Scientist: The target is 2-amino-4-hydroxy-6-hydroxymethyldihydropteridine diphosphokinase from Cyanobacteriota.

Target sequence: MNKIQCAIALGSNLGNSLNILEKTIQIFNQLSEVHLKSYSHWYKNIPFGPPQPNYLNGCAILETYLVPDKLLETLLKIERQWGRVHQERWGPRTLDLDLLLYGDLILKTDTLQIPHPRMIQRGFVLIPLAEISPDWVHPLSKKKIVQLLDEVDCSGVSLYQPN

Starting nanobody, numbered sequentially: QVQLQESGGGLVQPGGSLRLSCAASGSLSNIFRNGWYRQAPGKQRELVAAIFINGRTYYADSVKGRFTISRDNAKNTVYLQMNSLKPEDTAVYYCTAWPQEDFRLYWGQGTQVTVSS

Colleague: Every structure and binding outcome here is computed rather than measured.

Scientist: Would Y58P, in the binder's CDR2, make it better?

Colleague: Probably not; it looks far worse. Y58 lies against the target's P134, D135, K144 and V146, and with proline no reliable bound arrangement emerges. Proline removes that broad ring and restricts the backbone, and either could matter.

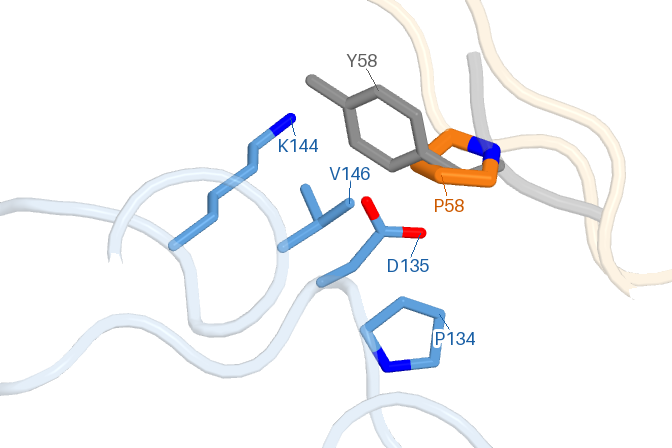
Y58P beside target P134, D135, K144 and V146, with the old side chain gray, the new one orange and target residues blue. These views use one predicted model apiece and draw its polar contacts as dashes; a bond that most other predictions lack is treated as absent in the text.

Scientist: Which way does R56W, also in CDR2, shift affinity?

Colleague: Downward; predicted affinity drops sharply. R56 hydrogen-bonds to the backbone of target I132 and rests against I132 and P134. The tryptophan mutant cannot be placed with confidence, perhaps because the rigid ring is too bulky here.

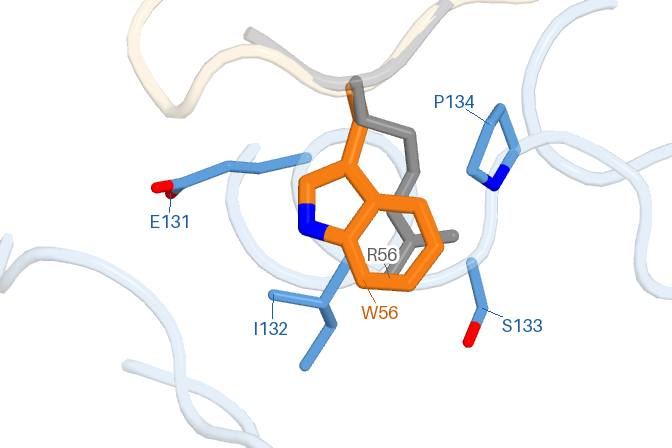
R56W, laid onto the parent's pose, near target E131, I132, S133 and P134.

Scientist: Tell me plainly whether F103M with L105Q, in CDR3, helps or harms binding.

Colleague: The pair is predicted to help. M103 keeps phenylalanine's contacts with target Y43, I127 and S158 but gives up C154 and V157. Q105 grazes target D150, where leucine had no lasting contact. Flexible methionine may fit more comfortably, but neither swap can be credited alone. Both enter the parent sequence.

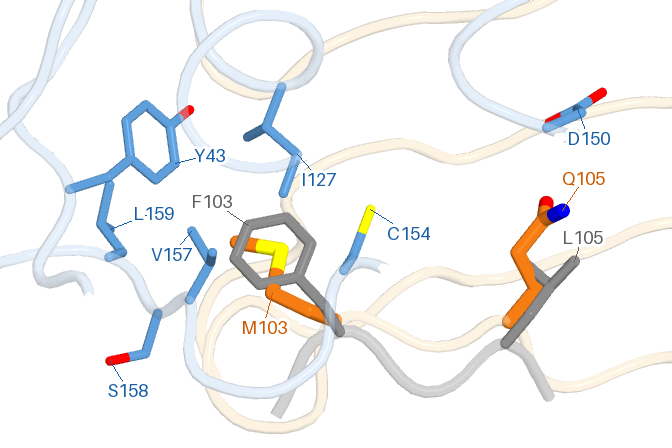
F103M and L105Q with target Y43, I127, D150, C154, V157, S158 and L159.

Scientist: What's your verdict on Q100V in CDR3: a help, a hindrance, or neither?

Colleague: A large help, by prediction. Glutamine already leans on target L159. Valine keeps that contact and adds a hydrogen bond between their backbones. Valine favors extended conformations, which may align the loop with this target strand. V100 joins the parent sequence.

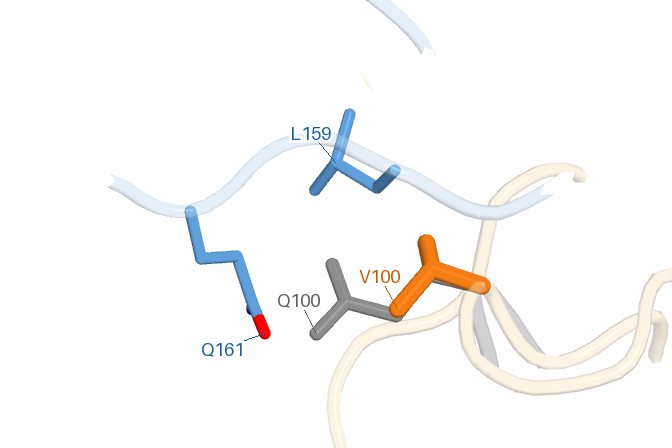
Q100V beside target L159 and Q161.

Scientist: Is the Y58N mutant likely to gain or lose affinity?

Colleague: Likely to lose a great deal. Asparagine still meets target P134 and hydrogen-bonds to D135, but no longer reaches K144 or V146. A polar bond apparently cannot replace the ring's coverage.

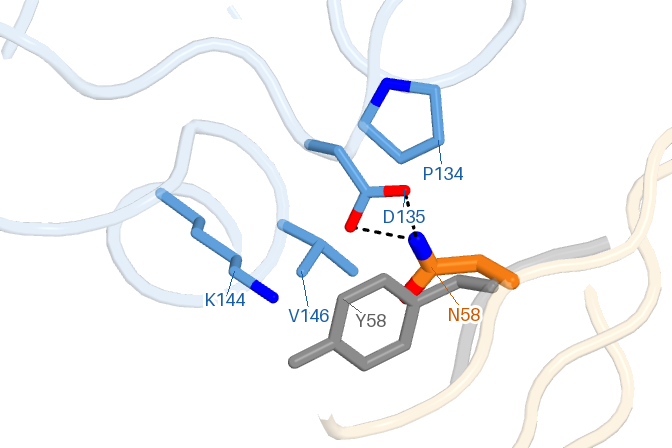
Y58N with target P134, D135, K144 and V146.

Scientist: Would F52Q, in CDR2, improve the binder?

Colleague: Probably not; it looks much worse. F52 sits against target A130, E131 and P134. Glutamine stays against E131 and hydrogen-bonds to the A130 backbone, but loses P134. This patch seems to prefer a nonpolar face.

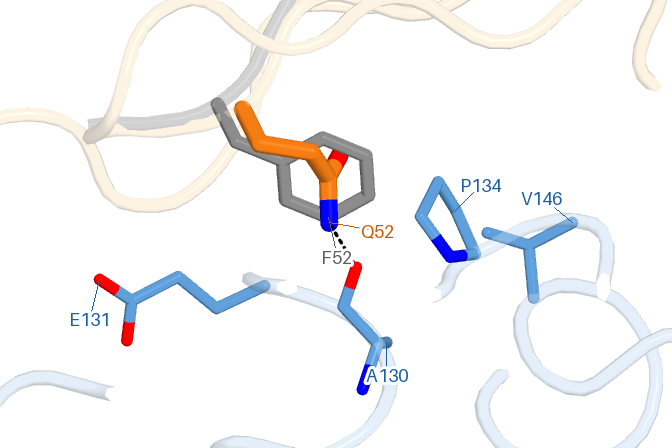
F52Q near target A130, E131, P134 and V146.

Scientist: Predict the direction for F32L in CDR1 together with F52Y.

Colleague: Steeply downward in predicted affinity. F32 nestles against target Y43, I127 and L149, whereas leucine meets Y43 and L159. Y52 retains only E131. Elsewhere, binder Y37, N54 and R56 gain contacts, but R33 loses its salt bridge to target D150, L47 leaves V146, and I53 leaves H41. The interface appears to shift, and I can't separate the swaps' effects.

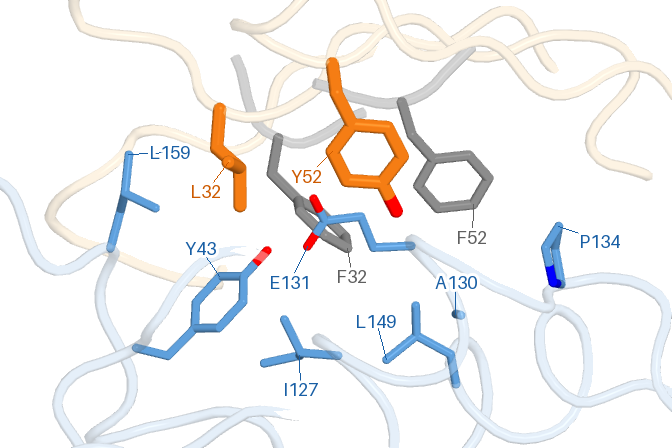
F32L and F52Y among target Y43, I127, A130, E131, P134, L149 and L159.

Scientist: Does W98M, in CDR3, help or harm?

Colleague: It helps, in the prediction. Tryptophan touches target L149 and C154, while methionine has no persistent partner on the target. The contacts don't explain the gain. M98 is carried into the parent sequence.

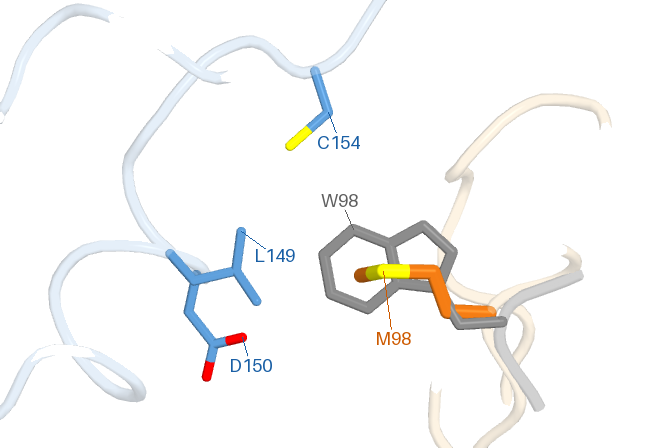
W98M near target L149, D150 and C154.

Scientist: And your verdict on F32I?

Colleague: A major predicted hindrance. In the current parent sequence, F32 spans target Y43, I127, E131 and L149. Isoleucine holds only Y43, and binder I53 loses target H41 and E131. A shorter, branched side chain probably can't fill the ring's space.

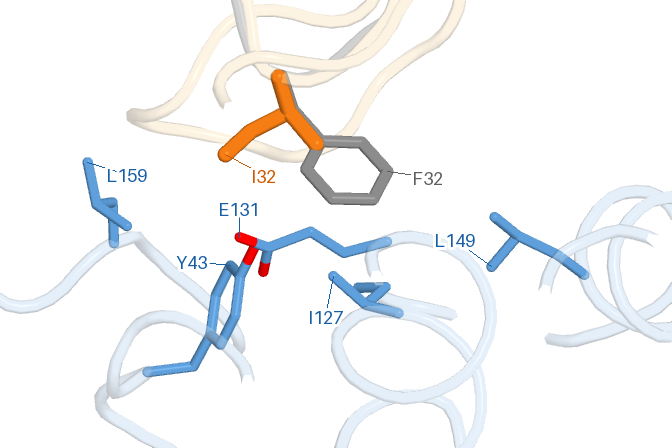
F32I with target Y43, I127, E131, L149 and L159.

Scientist: Is R56S likely to gain or lose affinity?

Colleague: Likely neither; affinity probably holds. Serine gives up arginine's contacts with target I132 and P134 and hydrogen-bonds to the E131 backbone instead. Either that compensates or the original contacts contribute little. The parent sequence keeps R56.

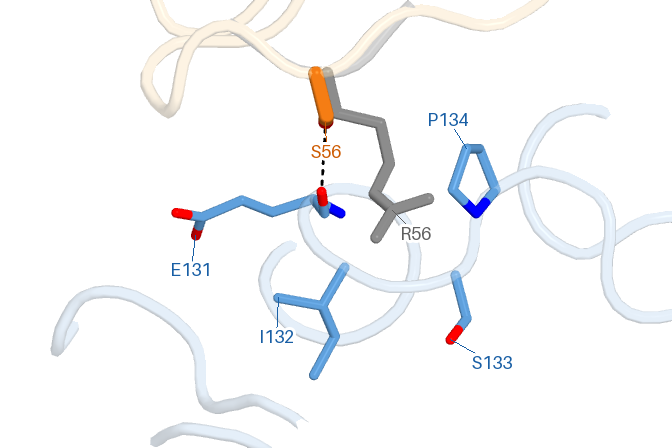
R56S beside target E131, I132, S133 and P134.

Scientist: Would F32Y make the binder better?

Colleague: Probably not; it looks unchanged. Tyrosine preserves the contacts with target Y43, I127 and L149, loses E131, and hydrogen-bonds to the I127 backbone. Keeping the aromatic ring seems to be enough, and the hydroxyl brings no net gain. F32 stays.

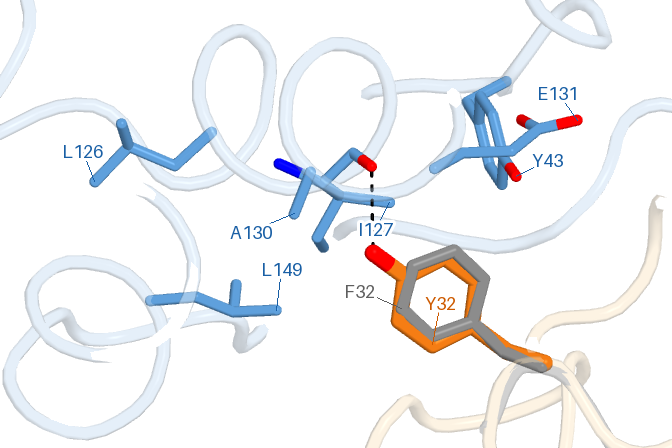
F32Y among target Y43, L126, I127, A130, E131 and L149.

Scientist: Which way does N30W, in CDR1, move affinity?

Colleague: Neither direction; affinity is likely unchanged. Asparagine only brushes target Q161, while tryptophan settles against L159. Binder I53 and V100 already contact that leucine, so further coverage may add little. The swap isn't kept.

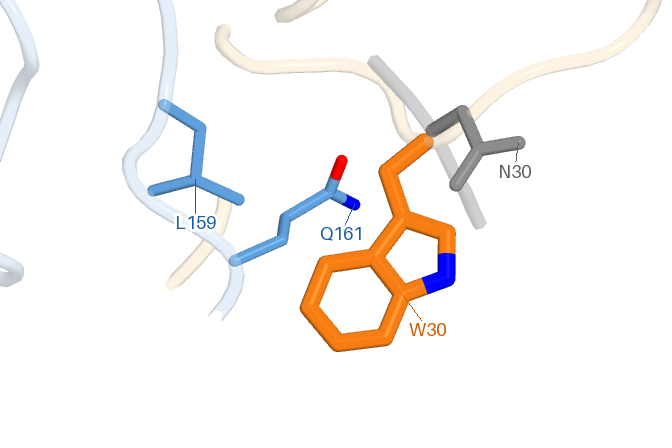
N30W near target L159 and Q161.

Scientist: Plainly, does R56G help or harm?

Colleague: Neither, really, as modelled. Glycine loses arginine's hydrogen bond and its contacts with target I132 and P134, with nothing stable in their place. That suggests the side chain is dispensable, and that tryptophan's problem was what it added. The parent sequence stands.

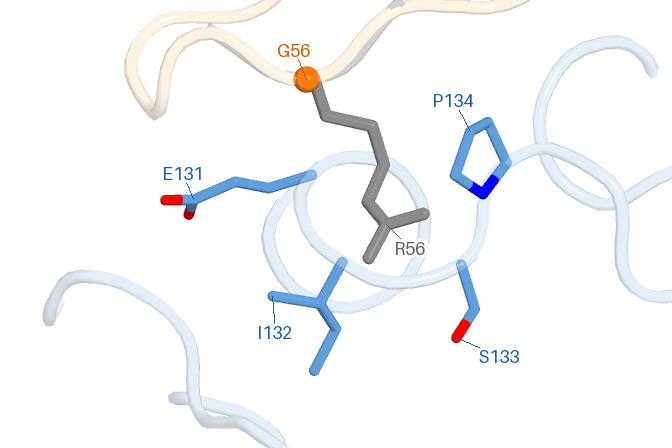
R56G beside target E131, I132, S133 and P134.

Scientist: Is R33A in CDR1, with E101S in CDR3, a help, a hindrance, or neither?

Colleague: A predicted hindrance. Alanine removes the salt bridge to target D150, and binder F32 loses target L149. Position 101 only skims target V157 and S158 with either side chain. The lost charge pair is the likelier cause, though neither swap appears alone.

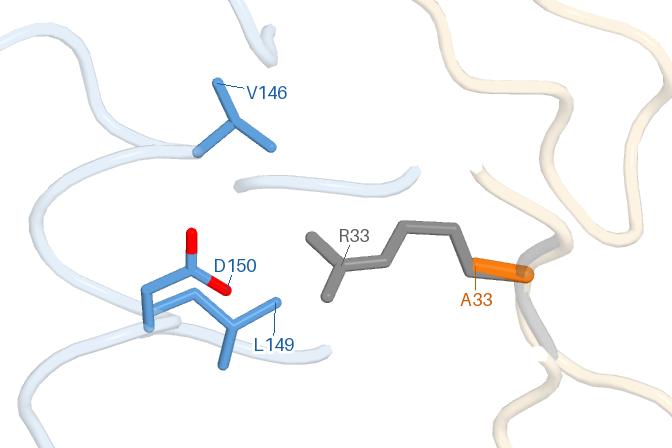
R33A near target V146, L149 and D150.

Scientist: Should the F32V mutant gain or lose affinity?

Colleague: It is likely to lose affinity. Of phenylalanine's partners, target Y43, I127, E131 and L149, valine keeps just a faint touch on Y43. That again suggests a need for the ring, though the contacts don't explain why valine costs less than isoleucine.

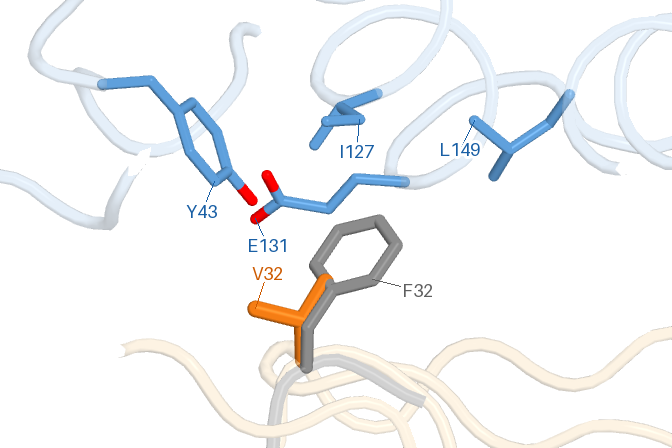
F32V with target Y43, I127, E131 and L149.

Scientist: Would T57Y, in CDR2, make it better?

Colleague: Probably not; it looks about the same. Threonine and tyrosine both make only glancing contact with target P134, so the added ring seems to find nothing to engage. T57 stays.

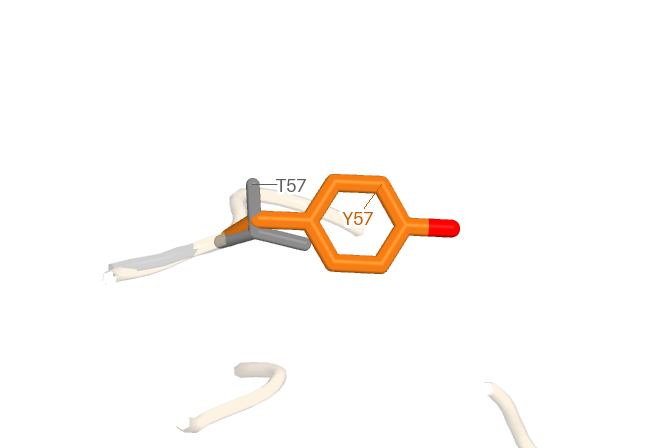
T57Y, with no target residue close enough to be drawn.

Scientist: Which design comes out best overall?

Colleague: The one carrying W98M, Q100V, F103M and L105Q, all in CDR3. It is predicted to bind far better than the start, with a confidently modelled interface.

Final sequence: QVQLQESGGGLVQPGGSLRLSCAASGSLSNIFRNGWYRQAPGKQRELVAAIFINGRTYYADSVKGRFTISRDNAKNTVYLQMNSLKPEDTAVYYCTAMPVEDMRQYWGQGTQVTVSS

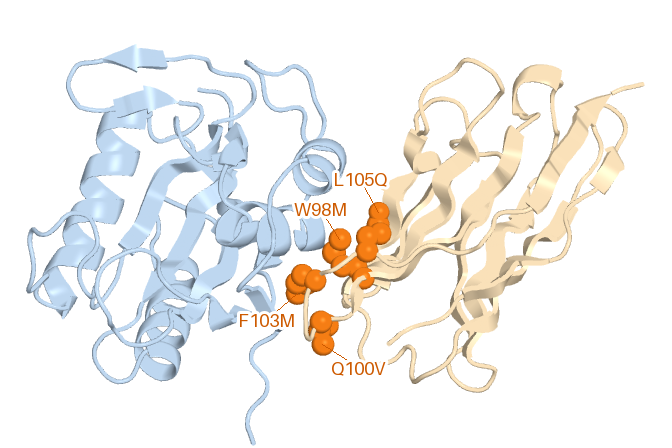
The final complex, with the target pale blue, the binder pale orange and side chains that differ from the start as orange spheres.

Scientist: So what does this target want from a binder?

Colleague: The predictions favor aromatic rings at binder positions 32, 52 and 58. That means phenylalanine or tyrosine at 32 against target Y43, I127 and L149, phenylalanine at 52 against A130, E131 and P134, and tyrosine at 58 reaching from P134 to K144 and V146. They also favor keeping R33 opposite target D150, though that rests on a paired swap.

In CDR3, they favor valine at 100, with its backbone bonded to target L159, methionine over tryptophan at 98, and M103 together with Q105. Position 56 tolerates small residues, and extra rings at 30 or 57 bring no predicted gain. Avoid tryptophan at 56, smaller aliphatic residues at 32, proline at 58, and trading the rings at 52 or 58 for polar amides, even when those form a new hydrogen bond.